Substitutions in a minibinder against a DUF4376 domain-containing protein

The target is a DUF4376 domain-containing protein from Pasteurellaceae.

Target sequence: MRSKINAKRDACVNGGVYVPAIEKWVDTDEKGRATLVEIKADFDLNGKTEENGEPRIFTLICADNTAQPLDFDKFKAVWNAAKTLKEKMFENAYMHKILLEQAENPLEYDWSIGWSQTYEEYQNEQEKSI

Starting binder: SNGFMREFVKSFSRDKGDPIPKSAMRALLNLIKRVLRNAEDELKAVDDDDGDDDEKKKRRRRRIKNFRKPIQKVEKKLQKFMEEEEEEEEQ

Computed backbone of the complex, before any changes:
């Protein structure tokens, strides 16, 4: 049972996050998270403006394969969404494991609640609407 | 009971010694509150789902409430445990 909770946690963490500020889904798998860390490091090292005074822009490829230019404020929104997703899923998994430990019948424990929608799930719902 | 709550808080803090750090109890309480807030948001979102029929919505609301209820009990027990620890420190 605990391994299934961990697997669900990891599927959600790796399954993308919707970022309202850019109206796009952003990849949150290992490569997606690594990309966000690299962009953050660049902003930390080089600042949010270019030498010519223009905003520093990073192009992020979103989950739908569209290119999204990000200035620092939009990047912050993407960063915080990905960070919050991971935190929420790990905290939800932790809470389920605690409740499972307290359950009178662990085999009947319902661990289905509190998980974020993945991009794949979002796409499947859109296909049903068509 | 306080025995379960004491062991639960100890396992979260990974500190085997007494007393249990106040910061660890606070962090655990905040984690529980965040999980409860997320569950409440999910419950409200059931009403906004135009794609589900009334029976699906009813079952989903019940499952969310069944998840929240034991967590609310853990929250209350933790708050009581923290209050008792504070009173002992003041003496």
């Amino acid at each position: 049972m605990r391994s299934k909770i961990n697997a669900k946690r990891d599927a959600c963490v790796n399954g993308g996050v919707y970022v309202p500020a850019i109206e796009k889904w952003v990849d949150t798998d290992e490569k997606g998270r690594a990309t966000l860390v690299e962009i953050k490091a660049d902003f930390d090292l080089n600042g949010k403006t270019e030498e010519n005074g223009e905003p520093r822009i990073f192009t992020l490829i979103c989950a739908d394969n569209t290119a999204q230019p990000l200035d620092f404020d939009k990047f912050k929104a993407v960063w915080n969404a990905a960070k919050t997703l991971k935190e929420k899923m790990f905290e939800n998994a932790y809470m389920h494991k605690i409740l499972l430990e307290q359950a009178e019948n662990p085999l009947e424990y319902d661990w289905s609640i509190g998980w974020s929608q993945t991009y794949e799930e979002y796409q499947n719902e859109q296909e049903k609407s068509i | 009971s306080n025995g379960f709550m004491r062991e639960f808080v100890k396992s979260f803090s990974r500190d085997k010694g007494d007393p249990i750090p106040k910061s660890a109890m606070r962090a655990l309480l905040n984690l529980i509150k965040r999980v409860l807030r997320n569950a409440e948001d999910e419950l409200k979102a059931v009403d906004d789902d135009d794609g589900d029929d009334d029976e699906k919505k009813k079952r989903r609301r019940r499952r969310i409430k069944n998840f929240r209820k034991p967590i609310q009990k853990v929250e209350k027990k933790l708050q009581k445990f923290m209050e008792e620890e504070e009173e002992e420190e003041e003496q």

All structures and outcomes here are computed predictions, not laboratory measurements.

Trial 1. Problem: How should the R34E, E42D variant rank in predicted binding against the reference, meaning the best design so far, here the starting binder? Solution: Far below it. In binder helix 2, R34 forms a salt bridge with target E91, and E42 hydrogen-bonds to the backbone of target G114. The variant has no reliable placement. E34 would face a like charge and the shorter D42 may not reach G114, so either could be responsible.

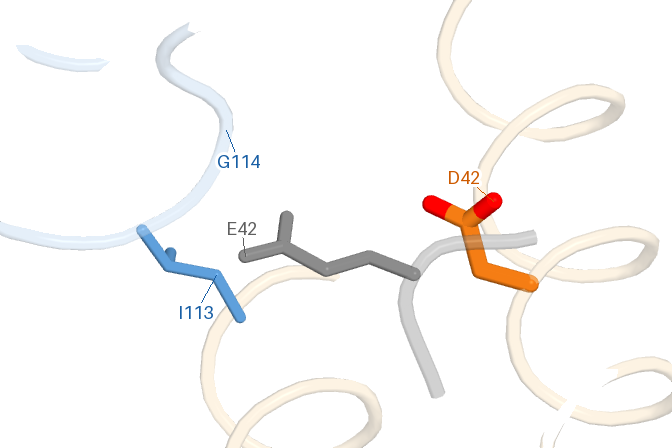
E42D near target I113 and G114, with the old side chain gray, the new one orange and target residues blue. Throughout, dashed lines are the polar contacts of just the one model drawn; the discussion ignores those that don't recur across predictions.

Trial 2. Problem: Should L31M with V74T be considered a downgrade, an upgrade or a lateral move? Solution: A predicted upgrade. In helix 2, M31 lies against target E91 and Y94, as leucine does. In helix 3, V74 only grazes target M95 and Q102, whereas T74 settles against M95. Flexible methionine may fit better, and threonine may suit a partly polar edge, but their effects cannot be separated. Both enter the reference.

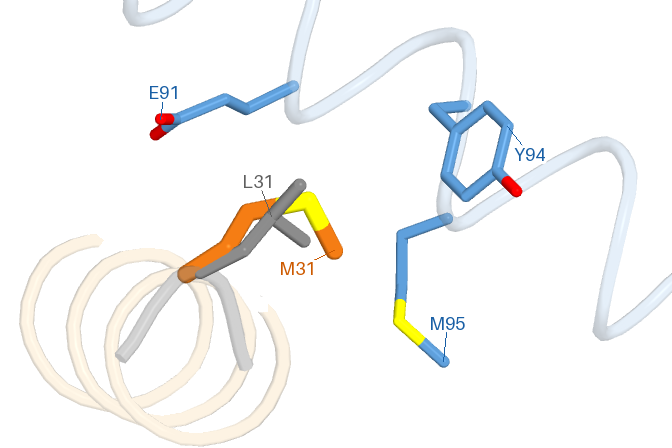
L31M beside target E91, Y94 and M95.

Trial 3. Problem: What is the likely effect of E42V with F67L? Solution: A large predicted loss in binding. Valine cannot make the side-chain hydrogen bond from binder E42 to target G114. Leucine removes the ring of F67, in helix 3, which rests against target H96, L99 and I113, and it may underfill that site. With no dependable model of the complex, these remain inferences.

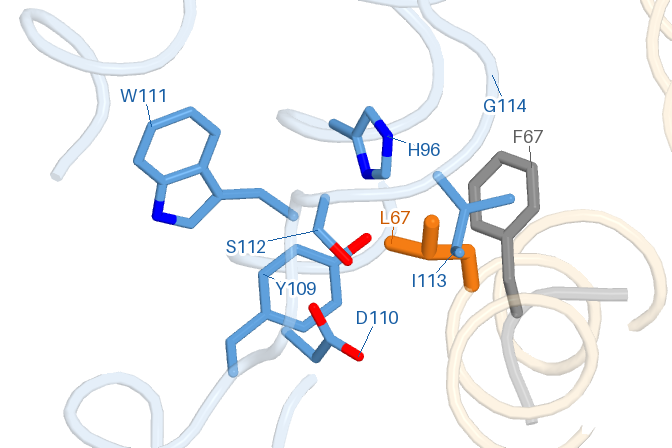
F67L near target H96, Y109 and I113, with the variant laid onto the earlier design's pose.

Trial 4. Problem: What consequence do R63H and T74E have for binding? Solution: Predicted binding becomes much weaker. In helix 3, R63 forms a salt bridge with target D110, hydrogen-bonds to S112 and leans on I113; H63 keeps only the I113 contact. E74 lets go of target M95. In helix 1, F4 gains contacts, but F8 loses target I98, F12 loses Y94, and E7 approaches the like-charged target E101. A new charge beside a nonpolar patch may be unsettling the fit, though histidine could also contribute.

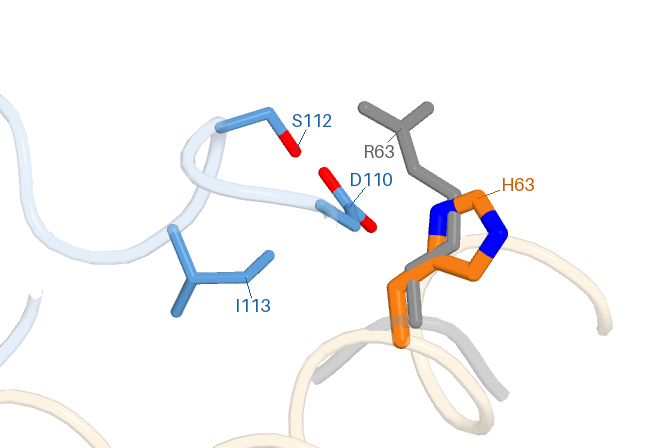
R63H beside target D110, S112 and I113.

Trial 5. Problem: Would M31F with P70E tighten or loosen the grip on the target? Solution: Neither, by prediction. The larger F31 keeps target E91 and Y94 and adds M95 and I98. In helix 3, E70 touches target L99 as proline does. Binder T74 and K77 gain hydrogen bonds to target Q102, while I71 loses L99. There appears to be room for a ring at 31, but the added contacts bring no net gain, and the reference stands.

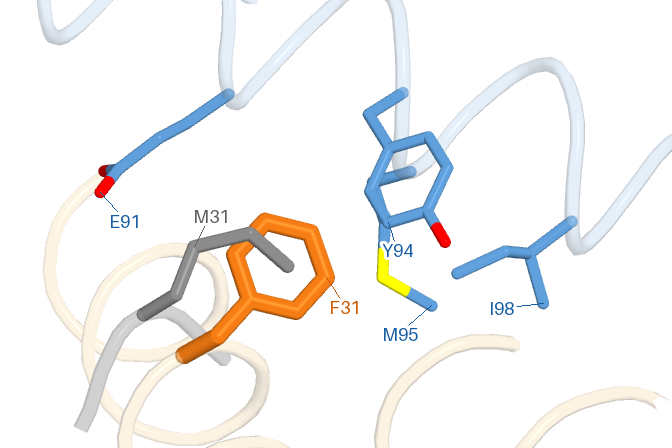
M31F among target E91, Y94, M95 and I98.

Trial 6. Problem: Is F4M with M31L deleterious, neutral or advantageous? Solution: Deleterious to predicted binding. Binder F4 brushes target E101 and Q102, whereas M4 finds no lasting partner. L31 meets the same target residues as methionine, E91 and Y94. The result fits a preference for methionine over leucine, as trial 2 allows, but losing the ring at 4 could equally explain it.

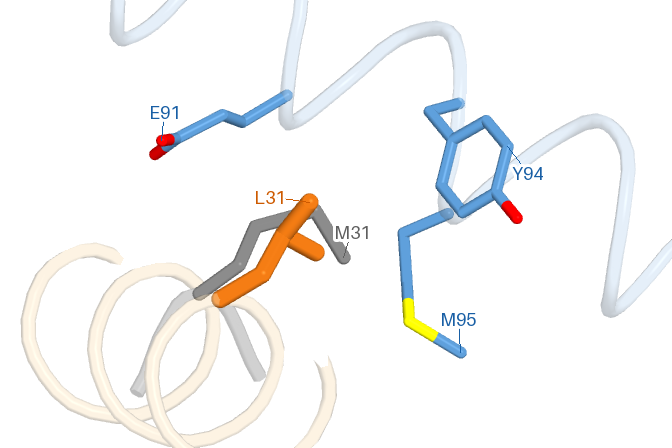
M31L beside target E91, Y94 and M95.

Trial 7. Problem: Where should the M31Q, N38V variant rank in predicted binding? Solution: Far below the reference. Glutamine is about as long as methionine, but brings a polar amide to the site beside target E91 and Y94. Further along helix 2, N38 lies against target K88, and valine is branched, nonpolar and less comfortable in a helix. Either mismatch could matter, since no trustworthy arrangement emerges to inspect.

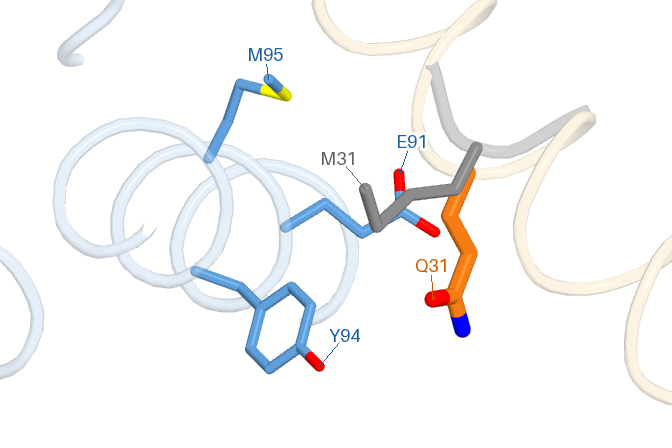
M31Q near target E91, Y94 and M95, with the variant laid onto the earlier design's pose.

Trial 8. Problem: Is M31E with R63W a step down, up or sideways? Solution: A large predicted step down. The variant cannot be docked with confidence. E31 would put a negative charge next to target E91, in place of a nonpolar contact. W63 would bring a bulky, uncharged ring to the target loop where arginine meets D110, S112 and I113. Repulsion and crowding are both plausible causes.

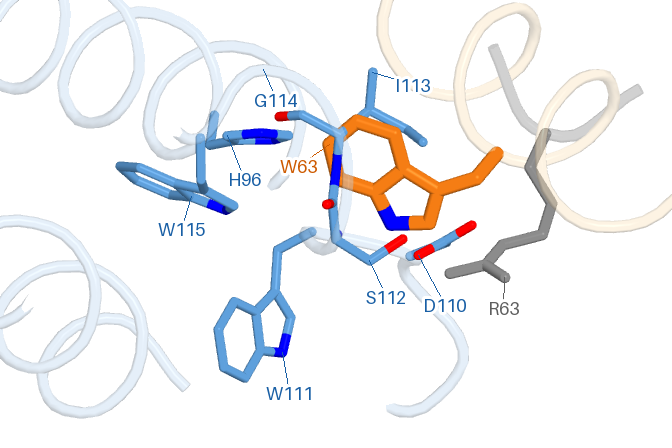
R63W near target D110, S112 and I113, with the variant laid onto the earlier design's pose.

Trial 9. Problem: What are R59K and T74A likely to do? Solution: No real change in binding is predicted. Position 59, in helix 3, has no persistent target contact as either arginine or lysine. A74 gives up threonine's contact with target M95 at no apparent cost. That contact therefore looks dispensable, suggesting that its loss alone does not explain trial 4. Neither substitution is kept.

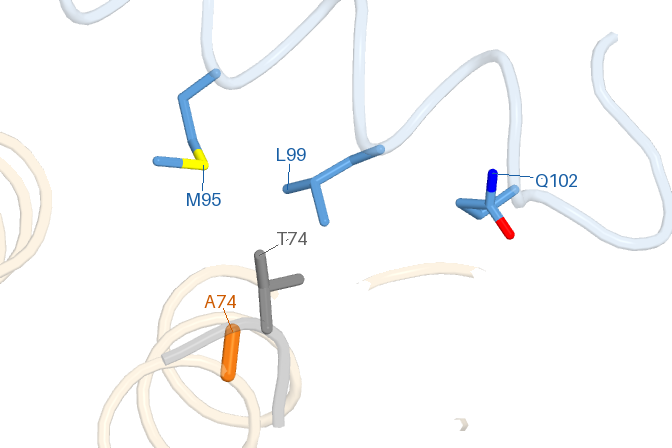
T74A near target M95, L99 and Q102.

Trial 10. Problem: What follows for binding from F4Y with E42R? Solution: It is predicted to become much weaker. Tyrosine adds a hydroxyl to a binder ring that just reaches target E101 and Q102. Arginine reverses the charge and lengthens the side chain that hydrogen-bonds to target G114. No convincing complex results. Every replacement of E42 so far accompanies a large loss, but always alongside another substitution.

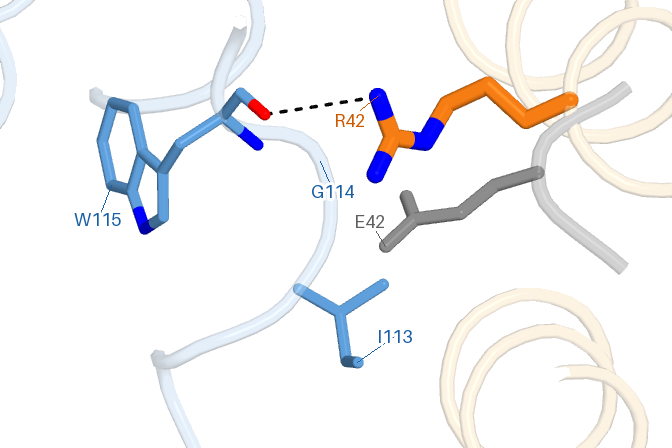
E42R near target I113, G114 and W115.

Trial 11. Problem: Would S11K with R63K tighten or loosen the grip? Solution: Tighten it, according to the prediction. The contacts of the substituted residues do not explain this. In helix 1, S11 skims target Y94, while K11 sits near the like-charged target R2. K63 keeps target I113 but loses D110 and S112, and binder E42 loses its bond to G114. However, binder F8 gains a backbone hydrogen bond to target Y94 and contacts with K97 and E101, so a better-seated helix 1 may be the reason. The lost polar links appear nonessential, and both substitutions join the reference.

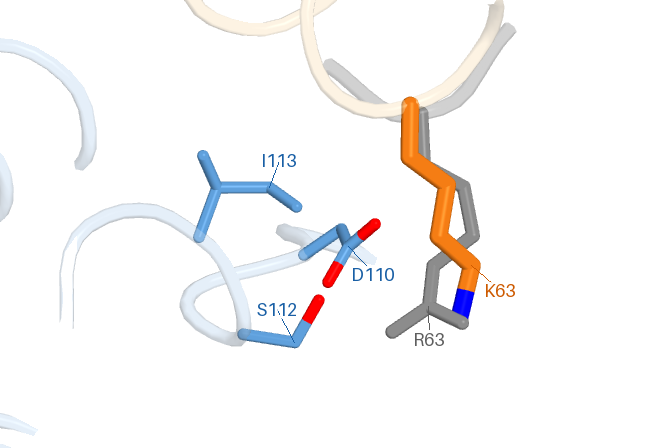
R63K beside target D110, S112 and I113.

Trial 12. Problem: Is I64S with F67Y harmful, neutral or helpful to binding? Solution: Strongly harmful, as modelled. In helix 3, I64 nestles against target I113, which the small, polar S64 hardly reaches. Y67 keeps the ring's contacts with target H96, L99 and I113 and adds a hydrogen bond to N92. Binder K63 trades I113 for a bond to S112, while M31 loses target M95 and K77 loses Q102. Poorer nonpolar cover of I113 is a plausible cause.

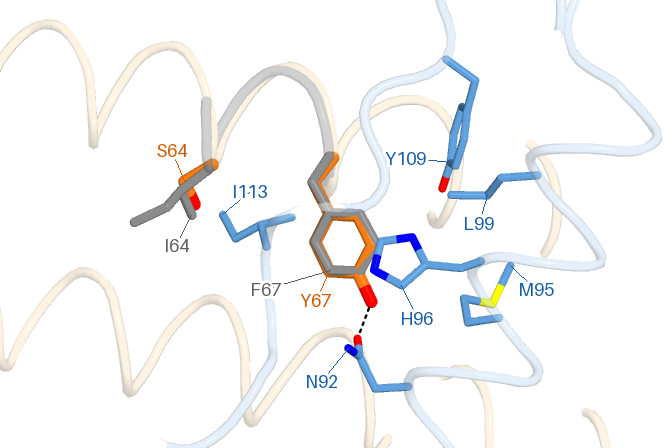
F67Y and I64S among target N92, H96, L99 and I113.

Trial 13. Problem: How should the K16H, K56E variant rank in predicted binding? Solution: Below the reference. K16, in a binder loop, has no stable target contact, and neither has position 56, in helix 3, before or after. H16 reaches target Y94, binder D15 hydrogen-bonds to it, and E42 regains target G114. Yet F8 loses its backbone bond to Y94 and its contact with target K97, and F4 loses E101. The loop's new hold may come at the expense of helix 1.

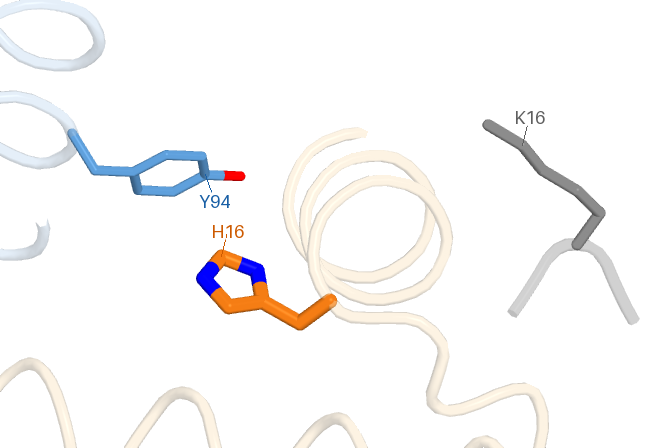
K16H beside target Y94, with the old binder laid onto the new pose.

Trial 14. Problem: Should V46A with F67Y count as a downgrade, an upgrade or a lateral move? Solution: Essentially a lateral move in the prediction. Position 46, in helix 2, makes no regular target contact either way. Y67 again hydrogen-bonds to target N92, keeps H96, L99 and I113, and adds M95, while binder I71 loses L99. Tyrosine thus seems tolerated, pointing to I64S as the likelier cause of the loss in trial 12. The reference is unchanged.

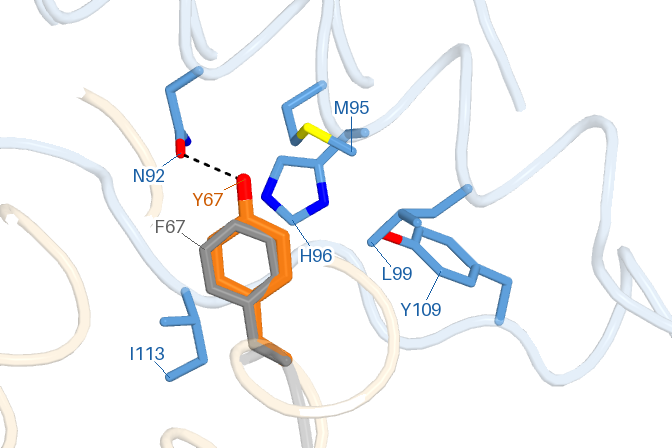
F67Y among target N92, M95, H96, L99 and I113.

Trial 15. Problem: What is the likely effect of F8L with L28R? Solution: A predicted loss in binding. Binder F8 spans target Y94, K97, I98 and E101; the smaller L8 keeps Y94, including the backbone bond, and I98. In helix 2, L28 sits against Y94, which the charged R28 scarcely meets. Binder F4, F12 and I32 also lose interactions, although E42 regains target G114. Both substitutions probably thin the nonpolar layer over this target helix.

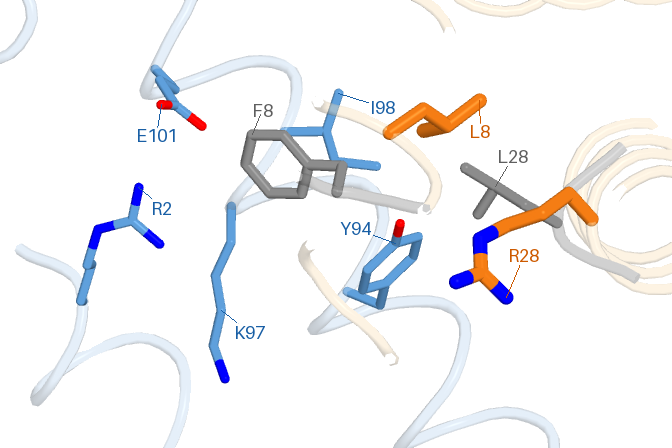
F8L and L28R near target Y94, K97, I98 and E101.

Trial 16. Problem: What consequence do L28F and F67H have for binding? Solution: It is expected to weaken greatly. Binder F28 keeps target Y94 and adds I98, but F8 loses K97, E101 and its backbone bond to Y94, perhaps displaced by the new ring. H67, smaller and more polar than phenylalanine, holds target H96 and I113 but misses L99. Crowding at one site and underfilling at the other could both contribute.

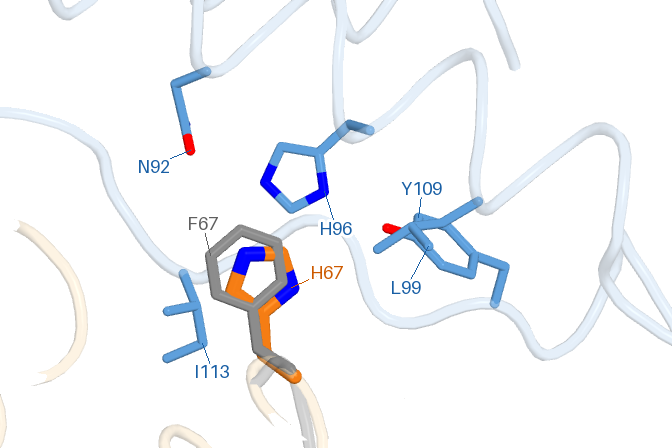
F67H near target H96, L99 and I113.

Trial 17. Problem: Would F4Y with M31A tighten or loosen the grip? Solution: Loosen it greatly, in the model. Binder Y4 loses phenylalanine's hold on target E101 and Q102. M31 by now covers target E91, Y94 and M95, whereas A31 only grazes E91. The binder shifts: its N2 meets target Y94, its M5 and V9 meet I98, and F8 leaves Y94 and K97. A gap at 31 may permit the slide, though F4Y also features in the large loss of trial 10.

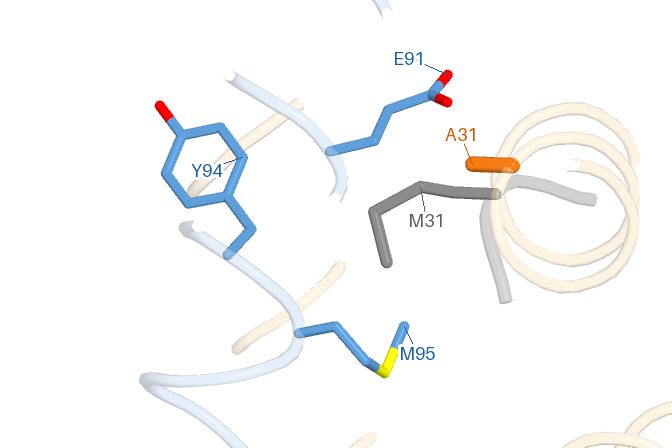
M31A beside target E91, Y94 and M95.

Trial 18. Problem: Is F4V with K11R deleterious, neutral or advantageous? Solution: Deleterious to predicted binding. The short V4 no longer reaches target E101 or Q102. R11 avoids lysine's close approach to target R2 but gains no steady partner. Binder F8 loses target K97, L28 loses Y94 and I32 loses M95. Phenylalanine at 4 may help seat helix 1, although its role is never isolated.

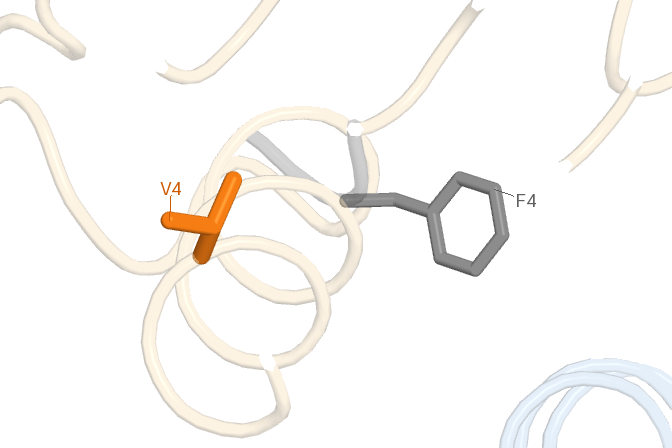
F4V, with the old binder laid onto the new pose and no target residue close enough to be drawn.

The best design overall comes from trial 11 and carries S11K, L31M, R63K and V74T. Its predicted binding ranks far above that of the starting binder, and its interface is modelled with confidence.

Final binder: SNGFMREFVKKFSRDKGDPIPKSAMRALLNMIKRVLRNAEDELKAVDDDDGDDDEKKKRRRRKIKNFRKPIQKTEKKLQKFMEEEEEEEEQ

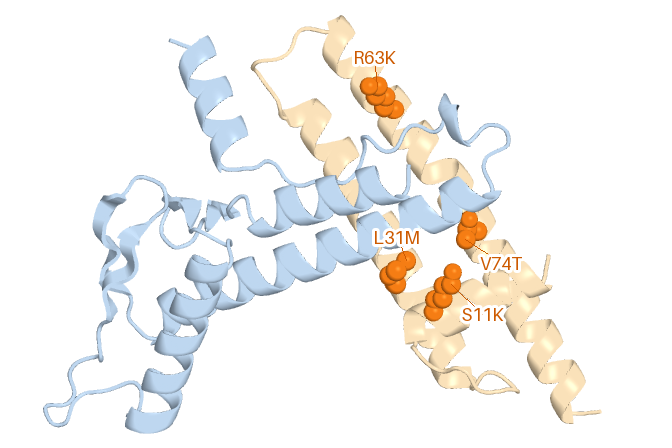
The whole final complex, with the target pale blue, the binder pale orange and side chains that differ from the start as orange spheres.

The predictions favor broad nonpolar cover of the target helix from E91 to Q102 and of loop residue I113, though paired substitutions make each preference tentative. In binder helix 1, they favor phenylalanine at 4 and 8, with F8 and F12 against target Y94. In helix 2, they favor leucine at 28 and a sizeable nonpolar residue at 31, methionine or phenylalanine, with I32 and V35 covering target M95. R34 opposite target E91 and N38 beside K88 are worth keeping, as is E42, even though its hydrogen bond is dispensable. In helix 3, they favor isoleucine at 64 against target I113 and phenylalanine or tyrosine at 67, with I71 against M95 and L99. Lysine serves at 63 without a salt bridge, and a small uncharged residue suffices at 74.

The predictions disfavor acidic residues facing target E91, small or polar residues at binder 31 and 64, smaller side chains at 8 and 67, and new contacts that come at the cost of F8's hold on the target.